# A minibinder against 8-oxo-dGTP diphosphatase

The surface this binder covers joins a stretch of β-strand to the target's C-terminal helix. It mixes aromatic and aliphatic side chains with charged groups and exposed backbone. The target is 8-oxo-dGTP diphosphatase from Desulfonatronovibrio, or possibly one domain of it.

Target sequence: MEWIKVAAGIVVKESLVLIVKRPPGKTLAGFWEFPGGKAEPGESVENALKRELQEEISIKPVDFWLWTSIKKSYDHINAHVHFFIVNSFEGQVHSREKQELIWIHPADINEKDFLPADREILKKVVHIL

Starting binder, 93 residues: SEDEGLPPLSEEGRQEVIKKAKKVYNKHRKDKKASSNTKQALKIIKFSIDELEAGNGGLEVLNTLERTKELFKNEPEMHQAMIDVLEAMAKAQ

A model of the two together, with the target as the first chain:
């Protein structure tokens, strides 16, 4: 079974992380998640991160690194999600896709409002920020 | 759940990695004037040590150790110590 490469950015600013609300019409609409998206054919996950952050929230990651990945199956797809810690970026965060955004301390994120498959990531990330 | 792609660590090897990582952590842990890179390195190597002590040795441990090495790139003694940690981890697999 082929796994679709996905990039997710844990964007950090002054001990806060940026989370976005999944839009209506998508599976699990209304849950919060880290910004990101699927890699295009032939695209590296790093380039997918850069492209998705620019497209969704108008930033260019500068100091970032791959922290971990998880494989999850949902909604008829198999996704291999790569979580990058983004410690610095250029630009000002601005939703380009009319998504709800918030900056929040990761310990303050209500786990039950966060994407279920990523809750384990949420629990761990508080220890490395 | 995400580390099925990495070989498991032997118990002896895991303990050797912990021992080496703790030396790095303890060298700088009380330096209140540490650089931003050193402060970040201490946070993430502590995470790695805690995960290793819990029996985990997956991708996030490898990646945090690699990041710690990079954060110490301008501190030759600590950079070499992290190379030694990563070599020990590779041998433990």

The structures are computed, and so is each change in binding; none is confirmed by measurement.

At the outset, the binder's second helix lies against the target's Trp65, Ile128 and Leu129, while its third runs along target residues Asp63 to Thr68. Each candidate carries one mutation, made in the running best and judged against it.

## 1. F47V

F47V is predicted to make the binder bind far worse. Its Phe47, in the second helix, rests against the target's Ile128, whereas the valine candidate cannot be placed reliably. A short, branched side chain probably cannot cover what the ring does.

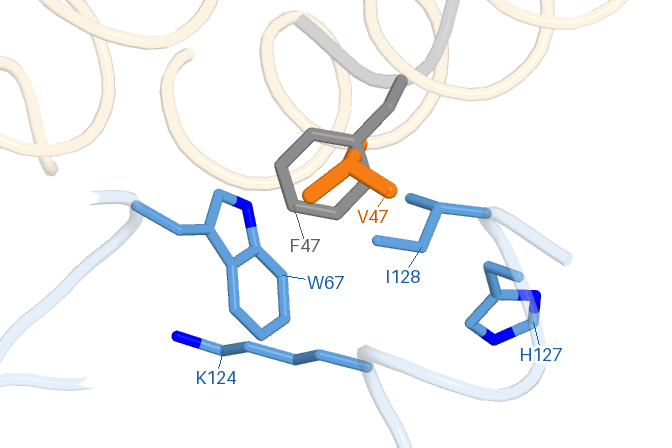
F47V near target Trp67, Lys124, His127 and Ile128, with the old side chain gray, the new one orange and target residues blue. Throughout, dashed lines are the polar contacts of just the one model drawn; the discussion ignores those that don't recur across predictions.

## 2. F47L

Predicted engagement of the target wanes sharply with F47L. Leucine is larger than valine, yet the binder's contact with target Ile128 again gives way to an uncertain placement. Hydrophobicity alone appears insufficient.

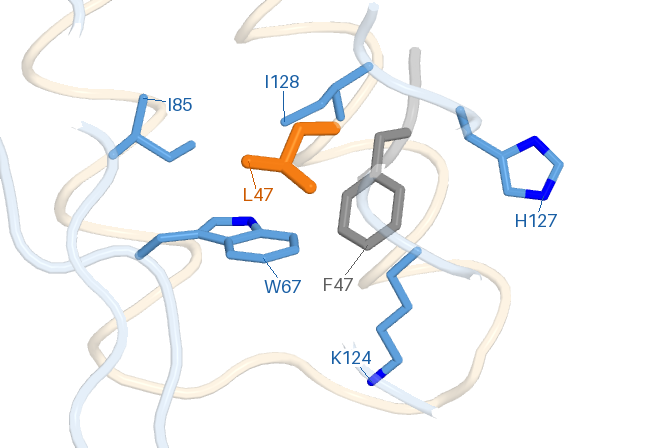
F47L with target Trp67, Ile85, Lys124, His127 and Ile128.

## 3. F47M

The F47M variant is expected to bind much less strongly. Methionine offers reach and flexibility, but yields no dependable model of the complex either. The surface around target Ile128 seems to favor a broad, flat ring, so the binder keeps Phe47.

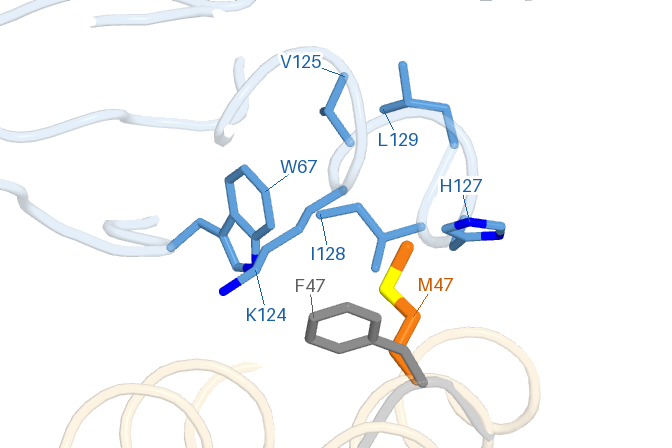
F47M, laid onto the earlier pose, near target Trp67, Lys124, His127 and Ile128.

## 4. N63E

In the prediction, N63E makes binding far worse. The binder's Asn63, in the third helix, lies against target Leu66 and Trp67 and hydrogen-bonds to their backbone; with glutamate, no convincing arrangement emerges. An amide can both donate and accept hydrogen bonds, while the longer carboxylate only accepts, which probably spoils the match to the strand.

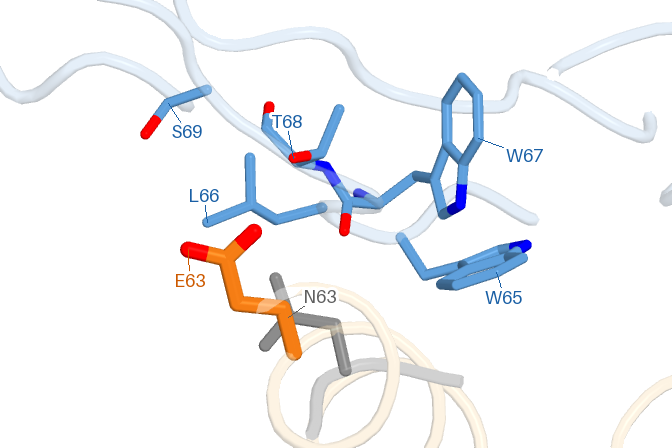
N63E, laid onto the earlier pose, beside target residues Trp65 to Ser69.

## 5. E60M

Modelled engagement intensifies with E60M. In the binder's third helix, Glu60 touches target Trp67, hydrogen-bonds to Thr68 and forms a salt bridge with Lys124. Methionine trades the polar bonds for close contact with all these residues. In addition, binder Phe47 reaches target His127, and binder Glu51 meets target Lys124.

A nonpolar chain plausibly suits a site lined by an indole ring and lysine's hydrocarbon stem. E60M is carried forward.

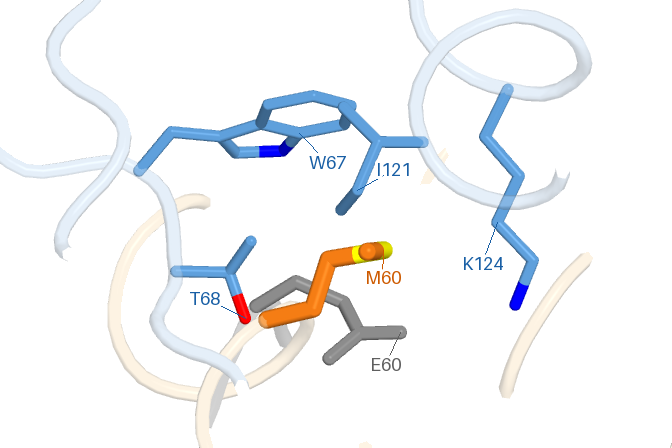
E60M among target Trp67, Thr68, Ile121 and Lys124.

## 6. T64L

The T64L variant is predicted to bind less strongly. Binder Thr64, in the third helix, touches target Trp65, and leucine extends to Trp67 and Ile128 as well. However, binder Phe47, Glu51 and Leu59 lose their packing with target Trp67, Lys124 and Thr68, respectively. The added bulk may wedge the surfaces apart, and threonine stays.

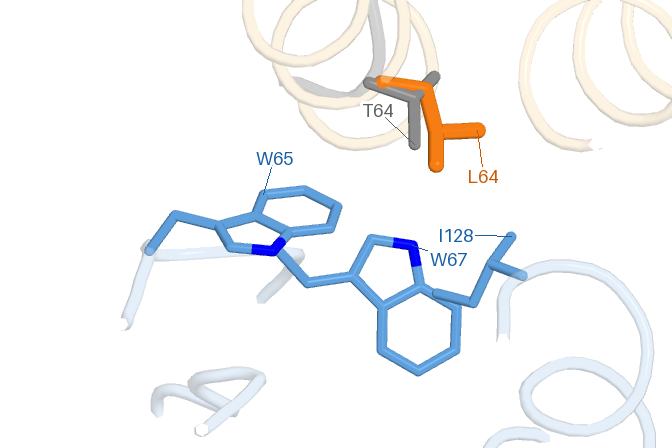
T64L with target Trp65, Trp67 and Ile128.

## 7. E51D

By computation, E51D makes the binder bind worse. Its Glu51, in the second helix, both lies along target Lys124 and pairs with its charge. Aspartate keeps the salt bridge but loses the packing, suggesting that glutamate's extra methylene matters. Glu51 remains.

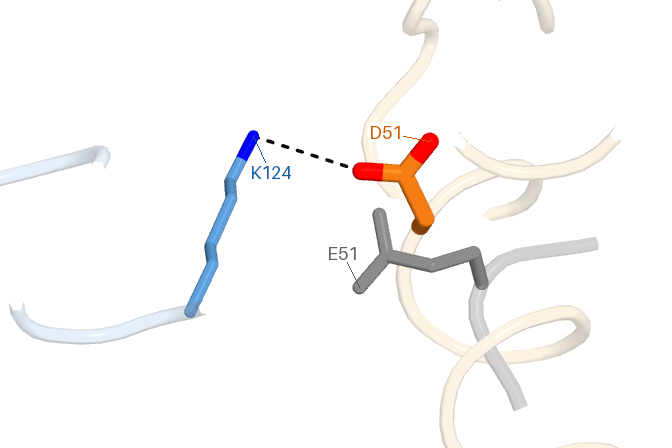
E51D opposite target Lys124.

## 8. M89Y

Engagement is predicted to intensify with M89Y. The position lies in the binder's fourth helix, where neither methionine nor tyrosine makes lasting contact with the target. An effect on the binder's own fold is conceivable, but the contacts do not explain the gain. Tyr89 joins Met60 in the running best.

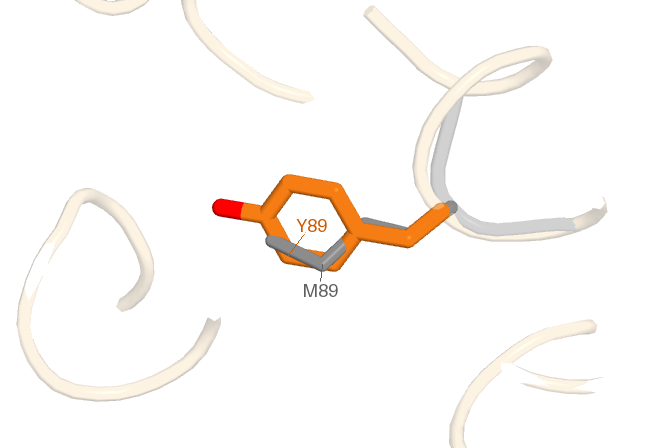
M89Y, with no target residue close enough to be drawn.

## 9. A54E

The A54E variant is expected to bind about as strongly. Neither side chain at this position in the binder's second helix holds on to the target, so the new charge apparently has no partner. Alanine is retained.

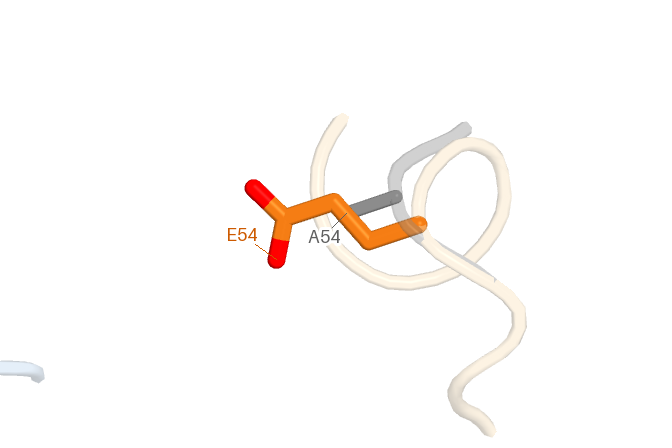
A54E, with no target residue near enough to appear.

## 10. E4K

E4K makes little difference to predicted binding. Glu4, in the binder's N-terminal loop, touches target Lys71 and forms a salt bridge with it; lysine finds no regular partner. An exposed ion pair on a flexible tail may be worth little. The running best is unchanged.

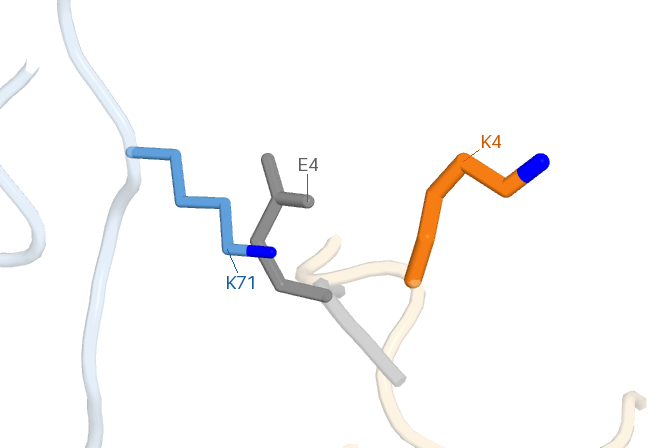
E4K near target Lys71.

## 11. F47D

Computed engagement wanes steeply with F47D. In the running best, binder Phe47 nestles among target Trp67, Lys124, His127 and Ile128. With aspartate the binder sits differently, and the new residue hydrogen-bonds to target Ser69 and touches His82. Like the earlier replacements it lacks the ring, and its charge is probably ill suited to the largely nonpolar patch. Phe47 stays.

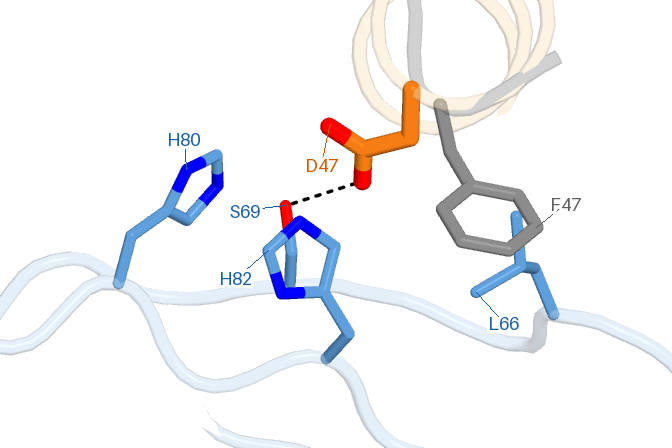
F47D, with the old binder laid onto the new pose, near target Leu66, Ser69, His80 and His82.

## 12. E51I

The E51I variant is predicted to bind far less strongly. Isoleucine preserves neither the packing nor the salt bridge between binder Glu51 and target Lys124. Read alongside E51D, this suggests that the position needs both charge and reach, and glutamate is kept.

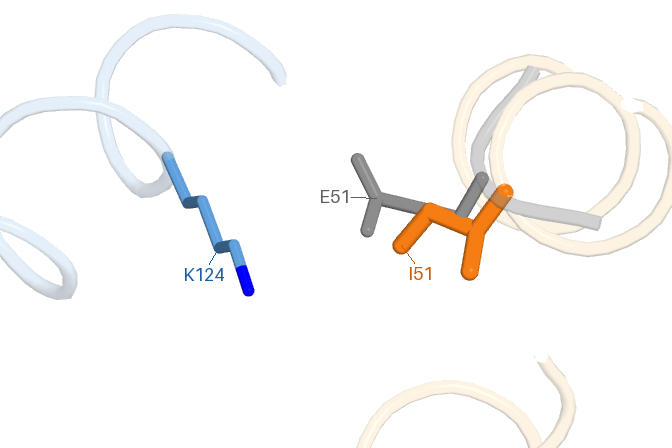
E51I opposite target Lys124.

## 13. I44M

In the model, I44M makes the binder bind better. Ile44, in its second helix, now contacts only target Ile128, whereas methionine also reaches Trp65. Binder Thr64 meanwhile exchanges its contact with target Trp65 for a hydrogen bond to Trp67. The longer, unbranched chain probably fits this hydrophobic corner more closely. Met44 is carried forward with Met60 and Tyr89.

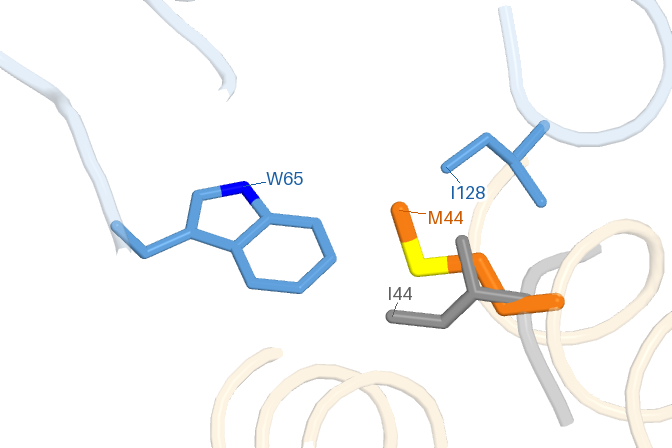
I44M with target Trp65 and Ile128.

## 14. S1L

Predicted engagement persists essentially unchanged with S1L. The binder's terminal Ser1 has no stable partner in the running best, while leucine settles against target Ile70, Glu120 and Ile121. Pinning a loose chain end may cost as much as the packing returns. The mutation is not adopted.

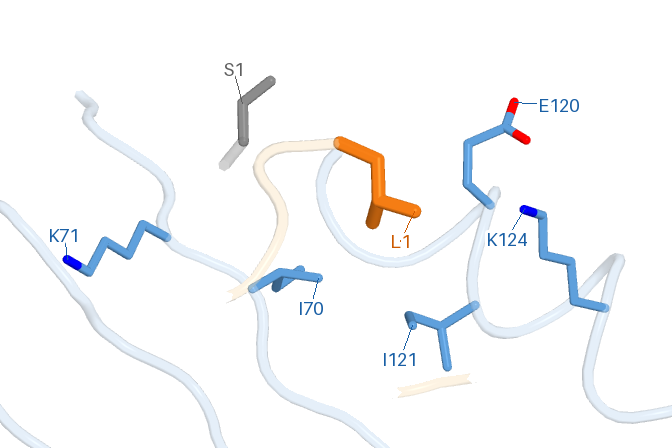
S1L near target Ile70, Lys71, Glu120, Ile121 and Lys124.

## 15. N56E

The N56E variant is computed to bind about as strongly. In this binder loop, asparagine and glutamate alike only graze target Lys124, although binder Glu2 gains contact with target Ile70. An opposite charge nearby seems to add little without close pairing, and Asn56 remains.

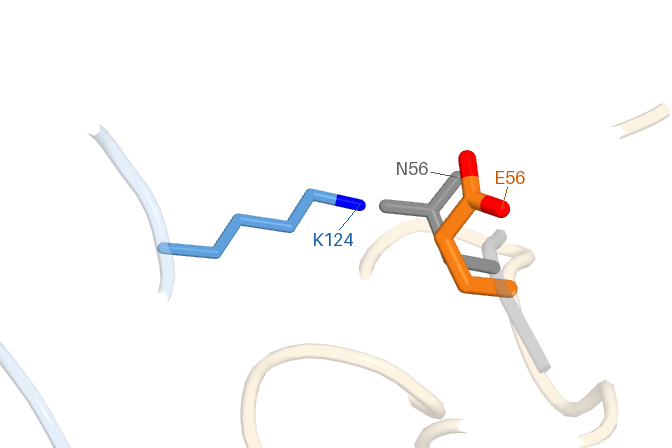
N56E near target Lys124.

## 16. E2S

E2S leaves expected binding much the same. In the binder's tail, Glu2 brushes target Ser69 and Lys71, while serine lies against Ile70; binder Asn63 also gains packing with target Leu66. These small shifts bring no evident advantage, so glutamate stays.

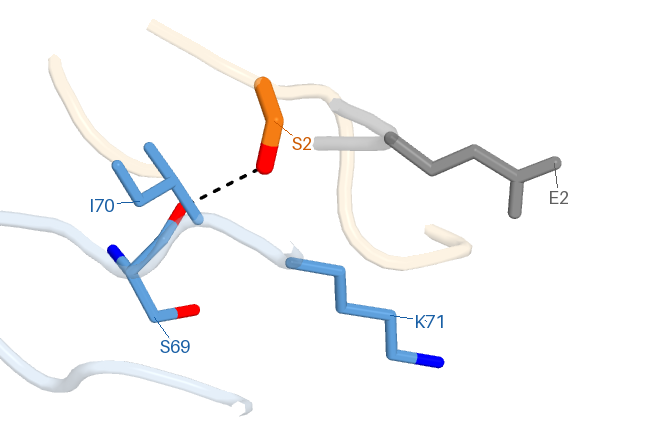
E2S, with the old binder laid onto the new pose, beside target Ser69, Ile70 and Lys71.

## 17. E4A

Modelled engagement holds roughly steady with E4A. Binder Glu4 now rests against target Ser69 and hydrogen-bonds to it and to His80, while alanine only skims Ser69. Glu4's change of partners since E4K suggests a mobile tail whose bonds are dispensable. The running best stands.

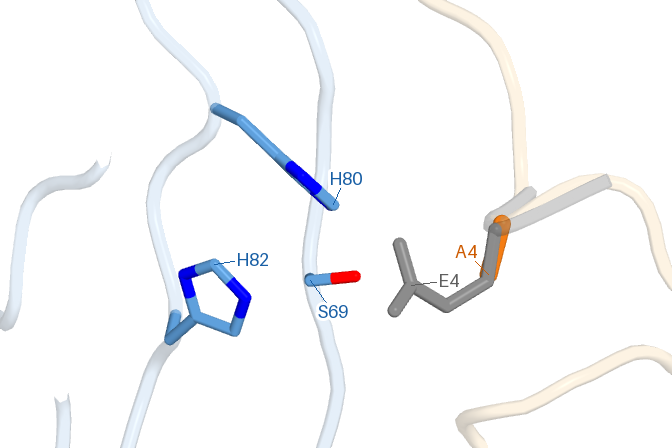
E4A near target Ser69, His80 and His82.

## What the target asks of a binder

The best design overall combines I44M+E60M+M89Y. It is predicted to bind far better than the starting binder, and its interface is modelled with confidence.

Final sequence: SEDEGLPPLSEEGRQEVIKKAKKVYNKHRKDKKASSNTKQALKMIKFSIDELEAGNGGLMVLNTLERTKELFKNEPEMHQAMIDVLEAYAKAQ

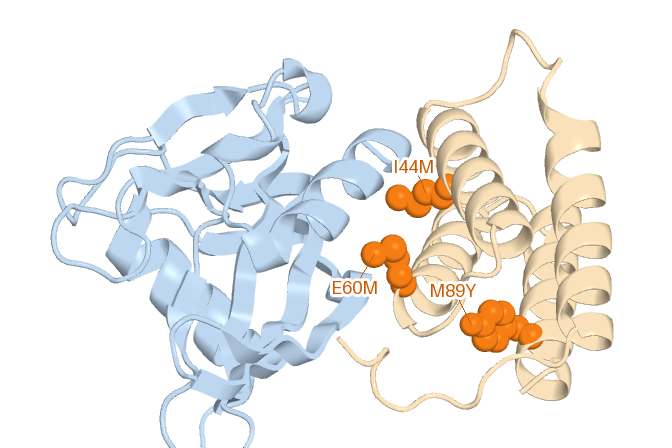
The final complex, with the target pale blue, the binder pale orange and the side chains that differ from the start as orange spheres.

The predictions favor nonpolar cover over the target's Trp65, Trp67, Ile128 and the stem of Lys124. On the binder, this means phenylalanine at position 47, where every replacement tried fares far worse, and flexible methionines at 44 and 60. Tyrosine at 89 is also favored, for reasons the interface does not reveal.

The binder's polar residues appear to need an exact fit: an amide at 63 for the backbone of target Leu66 and Trp67, a full-length glutamate at 51 for target Lys124, and a small threonine at 64 beside target Trp67. The final model also has binder Arg67 pairing with target Asp63, binder Leu59 against target Thr68, and binder Gln40 and Lys43 bonding to the backbone of target Ile128 and Leu129, though these binder positions are untested.

The changes to avoid, on these predictions, are removing the binder's ring at 47, placing a carboxylate at 63, adding bulk at 64, and shortening or neutralizing Glu51. The mutations tried in its N-terminal tail and at 54 and 56 make little predicted difference, even when they add contacts.